# Greasy Strands and Scattered Lysines: A Nanobody Meets Ribosomal Protein eL33

The target is eL33, a protein of the large ribosomal subunit, here from Candidatus Bathyarchaeota archaeon. The face in question is a mixed one. Its strands expose nonpolar side chains (Y11, V51, L53, L54, L91, F93), but lysines (K49, K58, K89) sit among them, and one acid, D84, lies in a loop at the edge. A binder must cover the greasy surface, live with the positive charge, and leave no polar group stranded without a partner.

The binder is a nanobody, a single antibody domain that reaches its target mainly through three loops. Both chains are numbered sequentially from the first residue shown, not by an antibody scheme. Structures and binding outcomes alike are computed here; none has been measured in a laboratory.

Target sequence: MVKEKTEGLTYATVINFRIGLKTQKNNELLLKIPNIEDSSRAAGYIGKKVVCLLGSKKIHGKIVDVHGKNGVVRARFKKGLPGDVVGTKVLVF

Starting binder: QVQLQESGGGLVQAGGSLRLSCAASGRTSSINAYGWFRQAPGTEREFVAAILWIDGSPYYADSVKGRFTISIDKAKNTVYLQMNSLKPEDTAVYYCAAAEMPNRYRMDQYWGQGTQVTVSS

Each step makes one or two substitutions in the running best, which at first is the starting binder. A variant replaces it only if predicted to bind better. The reader may wish to guess each result from the chemistry before reading on.

## Between the second and third loops

Step 1 pairs Y to F at position 59 with M to Q at position 101. In the second loop, the binder's Y59 lies against the target's V51, H60 and F93 and hydrogen-bonds to H60. In the third loop, the binder's M101 covers the target's K89. Under this pair, predicted affinity for the target goes down, and the starting binder remains the running best. F59 keeps its three neighbors without the hydrogen bond, while Q101 finds no lasting contact. The modelled pose also shifts, and the salt bridge from the binder's R104 to the target's D84 is lost. Either substitution could be responsible.

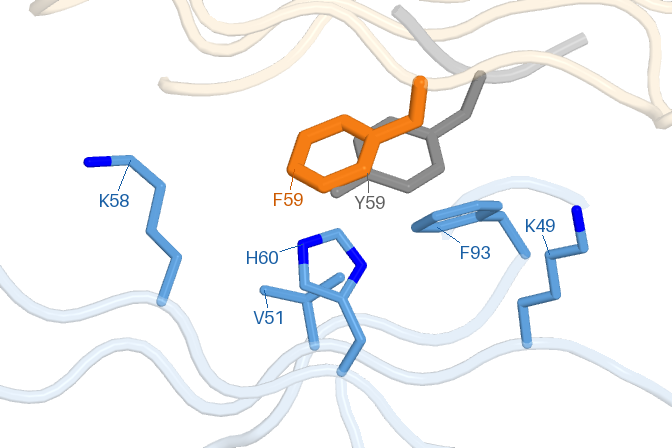
Y to F at position 59 of the binder, near the target's K49, V51, K58, H60 and F93; the old side chain is gray, the new one orange and the target's residues blue. In every panel, a dashed line is a polar contact in that particular model; the text goes by what most predictions agree on, which may be fewer bonds.

Step 2 pairs M to F at position 101 with Q to D at position 109. The binder's M101 again starts on the target's K89; its Q109, late in the third loop, rests on the target's G8 and L9 and hydrogen-bonds to the backbone of L9. Regarding the target, the variant is predicted to be a far worse binder than the running best, which stays unchanged. The model finds no reliable placement for either new residue, so the contacts cannot say which one does the harm.

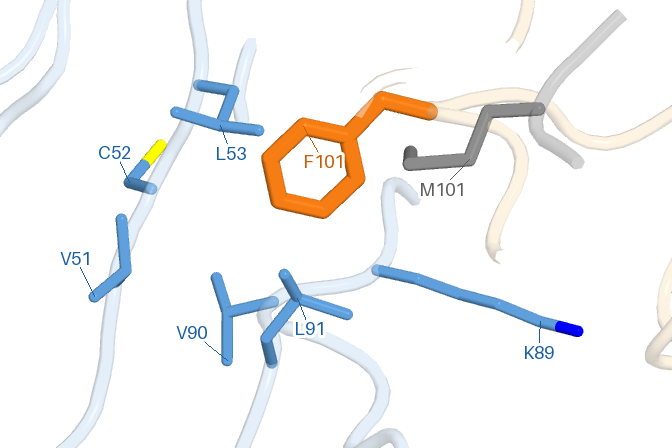
M to F at position 101 of the binder, near the target's L53, K89, V90 and L91.

## The first loop, beside L53

Step 3 is a single substitution, N to V at position 32. The binder's N32 sits in the first loop against the target's L53. It is predicted binding to the target that is assessed, and the variant binds more strongly than the running best, so V32 is carried forward. V32 keeps the contact with L53, and a nonpolar side chain probably suits a leucine better than a polar amide does. Nearby, the binder's L52 gains contact with the target's F93, and the binder's K65 no longer sits close to the like-charged K49 of the target.

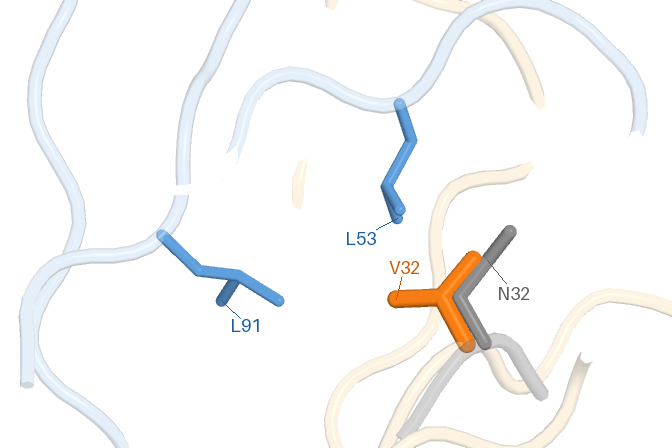
N to V at position 32 of the binder, near the target's L53 and L91.

## The tyrosine, the methionine and the arginine

Step 4 returns to the pair from step 1, Y to F at 59 and M to Q at 101, now with V32 in place. The binder's Y59 touches the target's K49, V51 and F93 and hydrogen-bonds to H60; M101 still covers K89. Against the running best, the pair likely loses on binding, and by a large margin, so it is set aside. F59 stays well packed, but Q101 has only a glancing contact with the target's Y11. The pose shifts, and the binder's R104 again loses its salt bridge with D84.

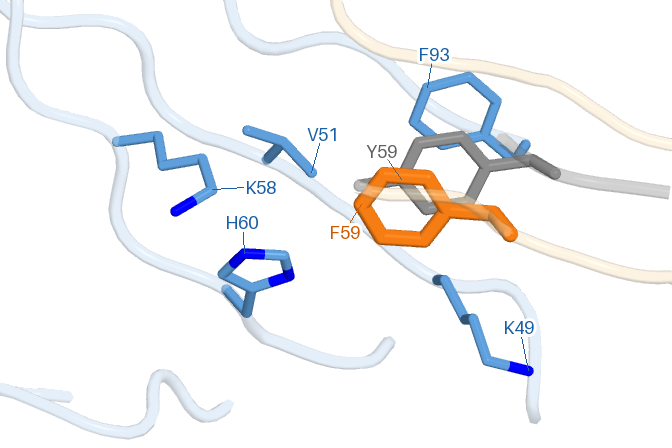
Y to F at position 59 of the binder, now beside V32, near the target's K49, V51, K58, H60 and F93.

Step 5 combines A to G at position 33 with R to H at position 104. The binder's A33 makes slight contact with the target's L9 and L91. R104 does more: it forms a salt bridge with D84, lies against T88, and pairs backbone to backbone with K89. Under these two substitutions, predicted affinity for the target goes down sharply, and the running best stands. H104 keeps T88 and the backbone pairing but not the salt bridge. Losing that charge pair may well contribute, though the change at 33 is not separated from it.

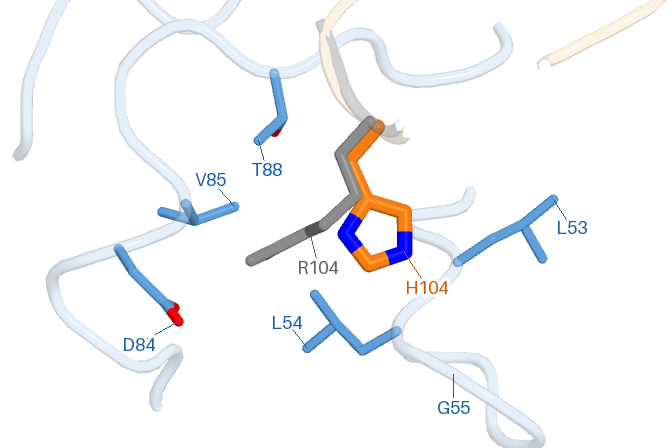
R to H at position 104 of the binder, near the target's L53, L54, D84, V85 and T88.

Step 6 tests Y to F at position 59 alone. The binder's Y59 has the same packing as in step 4, plus the hydrogen bond to the target's H60. Regarding the target, the variant is predicted to be about as good a binder as the running best, which is kept. F59 holds K49, V51 and F93 and gives up only the hydrogen bond. The aromatic ring seems to matter more here than the hydroxyl.

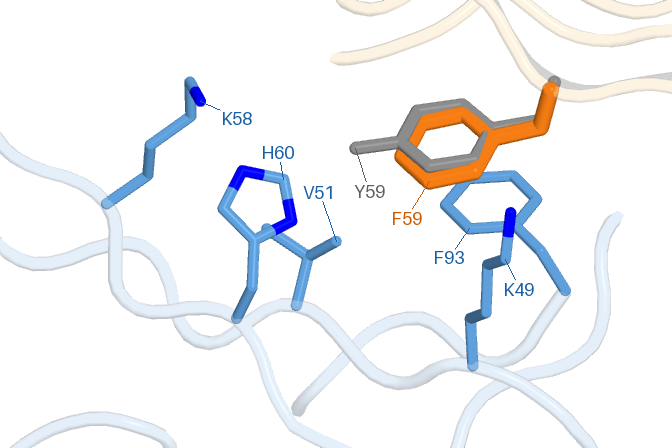
Y to F at position 59 of the binder as a lone substitution, near the target's K49, V51, K58, H60 and F93.

Step 7 tests the other half, M to Q at position 101 alone, where the binder's M101 covers the target's K89. Judged on predicted binding to the target, the variant binds far less strongly than the running best and is not carried forward. Q101 leaves K89 and only grazes Y11. This suggests that the glutamine, not F59, accounts for most of the loss in step 4. A polar side chain probably cannot replace the nonpolar cover that methionine provides.

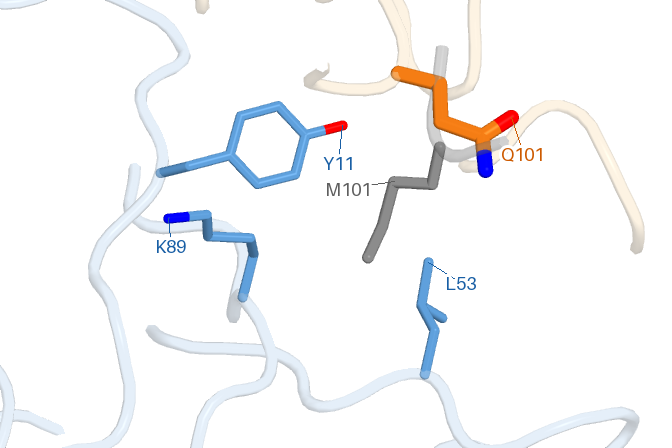
M to Q at position 101 of the binder, near the target's Y11, L53 and K89.

## The outer edge, by G87 and T88

Step 8 is Y to Q at position 105. The ring of the binder's Y105 rests on the target's G87 and T88, while its backbone hydrogen-bonds to K89. Against the running best, Y to Q at 105 likely ties on binding, and Y105 is retained. Q105 loses the packing but keeps the backbone hydrogen bond, so the ring's contact appears to add little in the prediction.

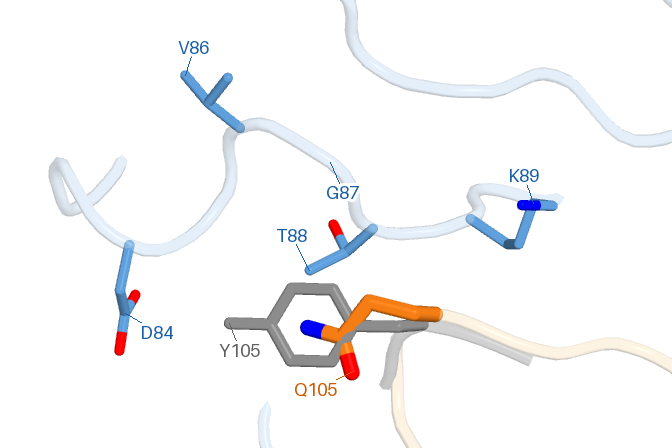
Y to Q at position 105 of the binder, near the target's D84, G87, T88 and K89.

## Facing F93

Step 9 joins A to D at position 50 with R to H at position 104. The binder's A50 is a small residue against the target's F93; R104 has the salt bridge, packing and backbone pairing described in step 5. Under this pair, predicted affinity for the target goes down by a large margin, and the running best is unchanged. Neither new residue is reliably placed. An acid facing a phenylalanine is an unpromising match, but the two effects cannot be told apart.

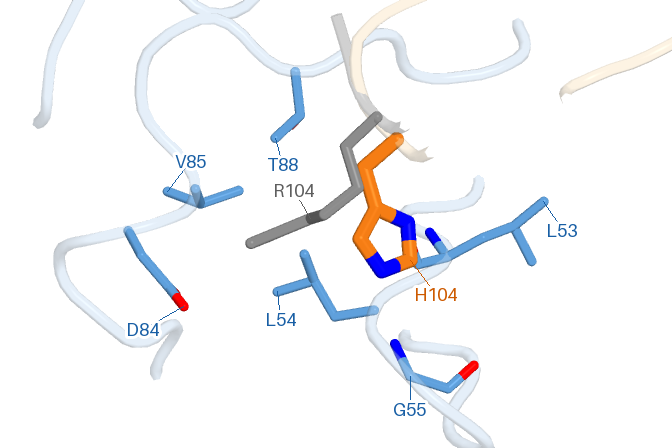
R to H at position 104 of the binder, made together with A to D at position 50, near the target's L53, L54, D84, V85 and T88.

Step 10 joins A to R at position 33 with Y to L at position 59. The binder's A33 lightly touches the target's L9 and L91, and Y59 lies on K49, V51 and F93 with its hydrogen bond to H60. Regarding the target, the double variant is predicted to be a far worse binder than the running best and is dropped. No dependable pose emerges. A long, charged arginine beside two leucines is a plausible culprit, but the loss of the aromatic ring at 59 could also count.

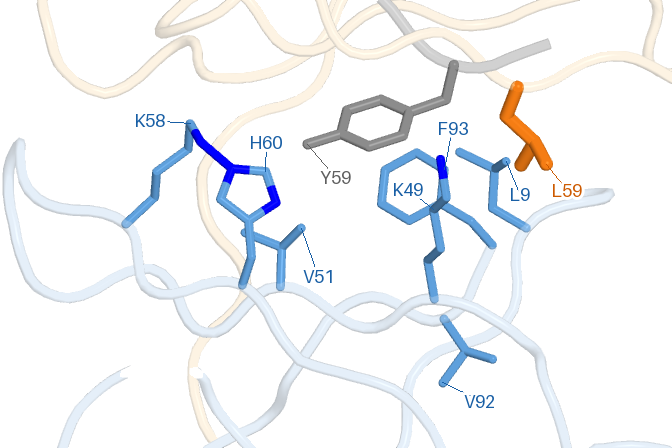
Y to L at position 59 of the binder, near the target's L9, K49, V51, H60 and F93.

## Loop tips and the small residue between them

Step 11 pairs I to W at position 54 with Y to N at position 105. The binder's I54, in the second loop, touches the target's K57; Y105 has its packing on G87 and T88 and its backbone bond to K89. On predicted binding to the target, the variant binds less strongly than the running best, which remains in place. W54 moves onto L53, while N105 exchanges its former contacts for a hydrogen bond to the backbone of G87. The contacts do not settle which substitution costs more.

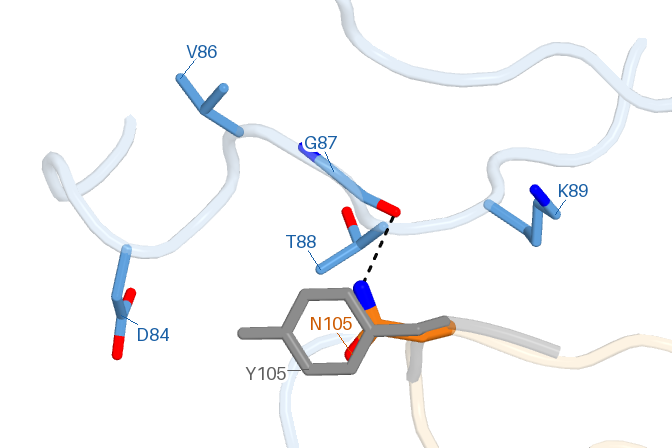
Y to N at position 105 of the binder, near the target's D84, G87, T88 and K89.

Step 12 pairs A to I at position 33 with R to S at position 104. The binder's A33 has its slight contact with the target's L9 and L91, and R104 its links to D84, T88 and K89. Against the running best, the pair likely loses on binding, heavily, and goes no further. I33 packs against L9 and F93, but S104 keeps only a backbone hydrogen bond to K89. The pose shifts, and M101 comes away from K89. Serine has no charge to offer D84, which may be part of the cost.

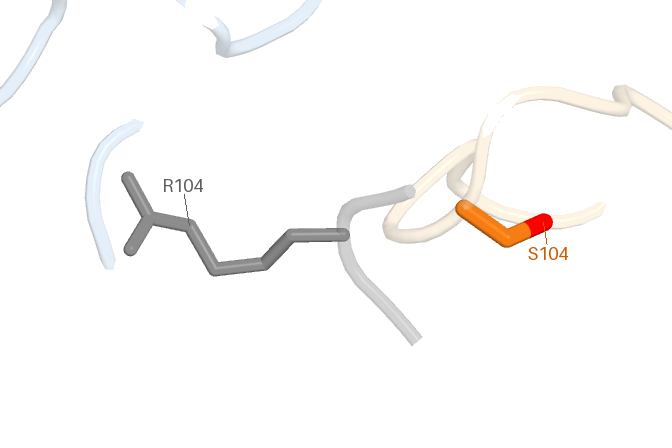
R to S at position 104, with the old binder laid onto the new pose; no target residue is close enough to be drawn.

Step 13 is S to V at position 57, in the second loop, where the binder's S57 hydrogen-bonds to the target's K58. Under S to V at 57, predicted affinity for the target holds about steady, and S57 stays. V57 only brushes K58, so that hydrogen bond seems dispensable.

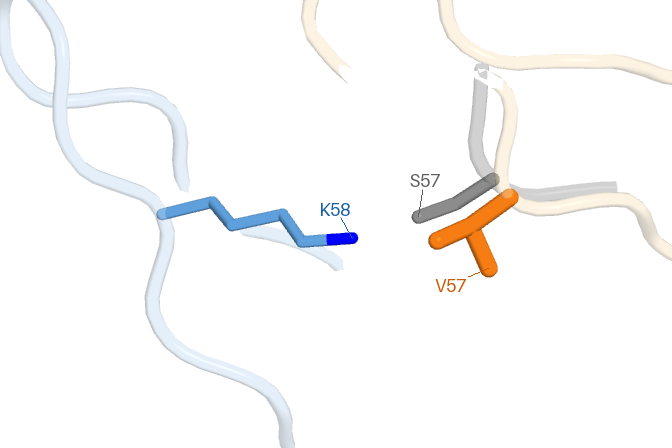
S to V at position 57 of the binder, near the target's K58.

Step 14 is M to S at position 101, again taking away the binder's cover over the target's K89. Regarding the target, the variant is predicted to be a far worse binder than the running best, and M101 remains. S101 makes only marginal contact with Y11, and R104 loses its contacts with D84, T88 and K89. Serine is probably too small and too polar to do methionine's work.

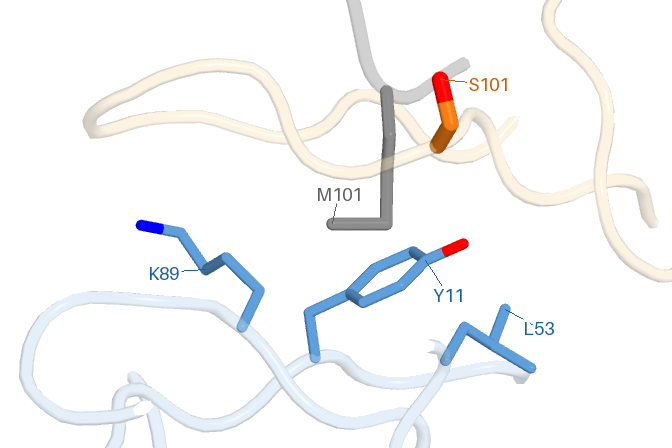
M to S at position 101 of the binder, near the target's Y11, L53 and K89.

## The second loop and the L9 edge

Step 15 combines A to L at position 50 with Y to F at position 59. The binder's A50 touches the target's F93; Y59 packs on K49, V51 and F93 and hydrogen-bonds to H60. By predicted binding to the target, the variant binds more strongly than the running best, and both substitutions are carried forward. L50 still meets F93, and F59 touches H60 as well as its earlier neighbors. Since F59 alone made little difference, the larger nonpolar residue at 50 is the likelier source of the gain, though the two may work together.

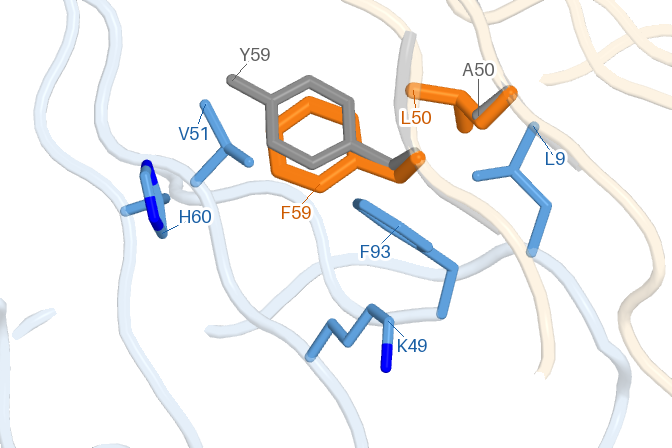
A to L at position 50 and Y to F at position 59, with the old binder laid onto the new pose, near the target's L9, K49, V51, H60 and F93.

Step 16 combines S to A at position 57 with Q to F at position 109. The binder's S57 packs on and hydrogen-bonds to the target's K58; Q109 hydrogen-bonds to the backbone of L9. Against the running best, the pair likely wins on binding, and both substitutions are kept. A57 barely meets K58, whereas F109 spreads over L9, T10, Y11 and L91. A large aromatic ring plausibly suits this greasy patch, though the pair was not separated.

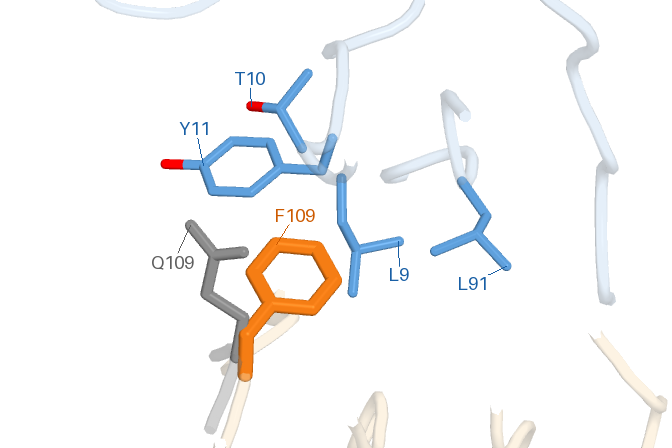
Q to F at position 109 of the binder, near the target's L9, T10, Y11 and L91.

## The finished interface

The variant from step 16 is the best overall. It carries V32, L50, A57, F59 and F109, and is predicted to bind far better than the starting binder, with a confidently modelled interface.

Final binder: QVQLQESGGGLVQAGGSLRLSCAASGRTSSIVAYGWFRQAPGTEREFVALILWIDGAPFYADSVKGRFTISIDKAKNTVYLQMNSLKPEDTAVYYCAAAEMPNRYRMDFYWGQGTQVTVSS

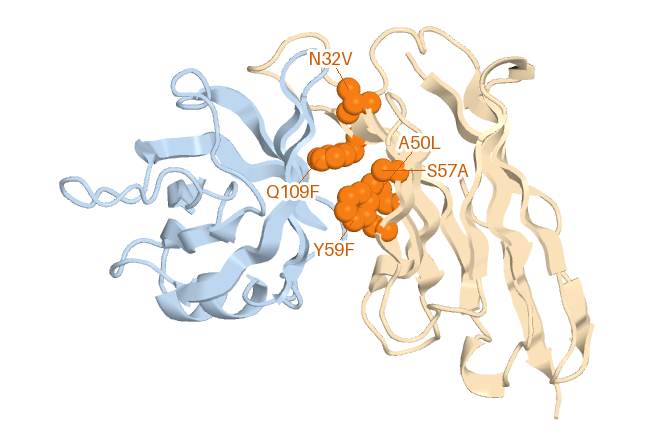
The whole final complex, target in pale blue and binder in pale orange, with the side chains that differ from the start shown as orange spheres.

## What this target wants from a binder

The predictions favor nonpolar side chains over the strands. Position 101 gives the clearest lesson: methionine over K89 is favored, since glutamine and serine each lose heavily alone. Phenylalanine also fared badly there, though only alongside a change at 109, so greasiness may not be enough. At 32, valine is favored over asparagine beside L53.

Around F93, the predictions favor leucine at 50 and an aromatic residue at 59, where the tyrosine hydroxyl appears optional. At 109, phenylalanine over L9, Y11 and L91 looks favorable, with the caveat that it arrived together with A57.

At the D84 edge, the safer choice is to keep arginine at 104. Histidine and serine there appeared only in heavily losing pairs, so its importance is likely but not isolated. Likewise, every change at 33 came in such a pair, which argues for caution with that small alanine. Positions 57 and 105 look more tolerant, as single substitutions there changed little.

What the predictions advise against is polar or undersized replacements at 101 and, more tentatively, acids at 50 or 109 and the loss of positive charge at 104.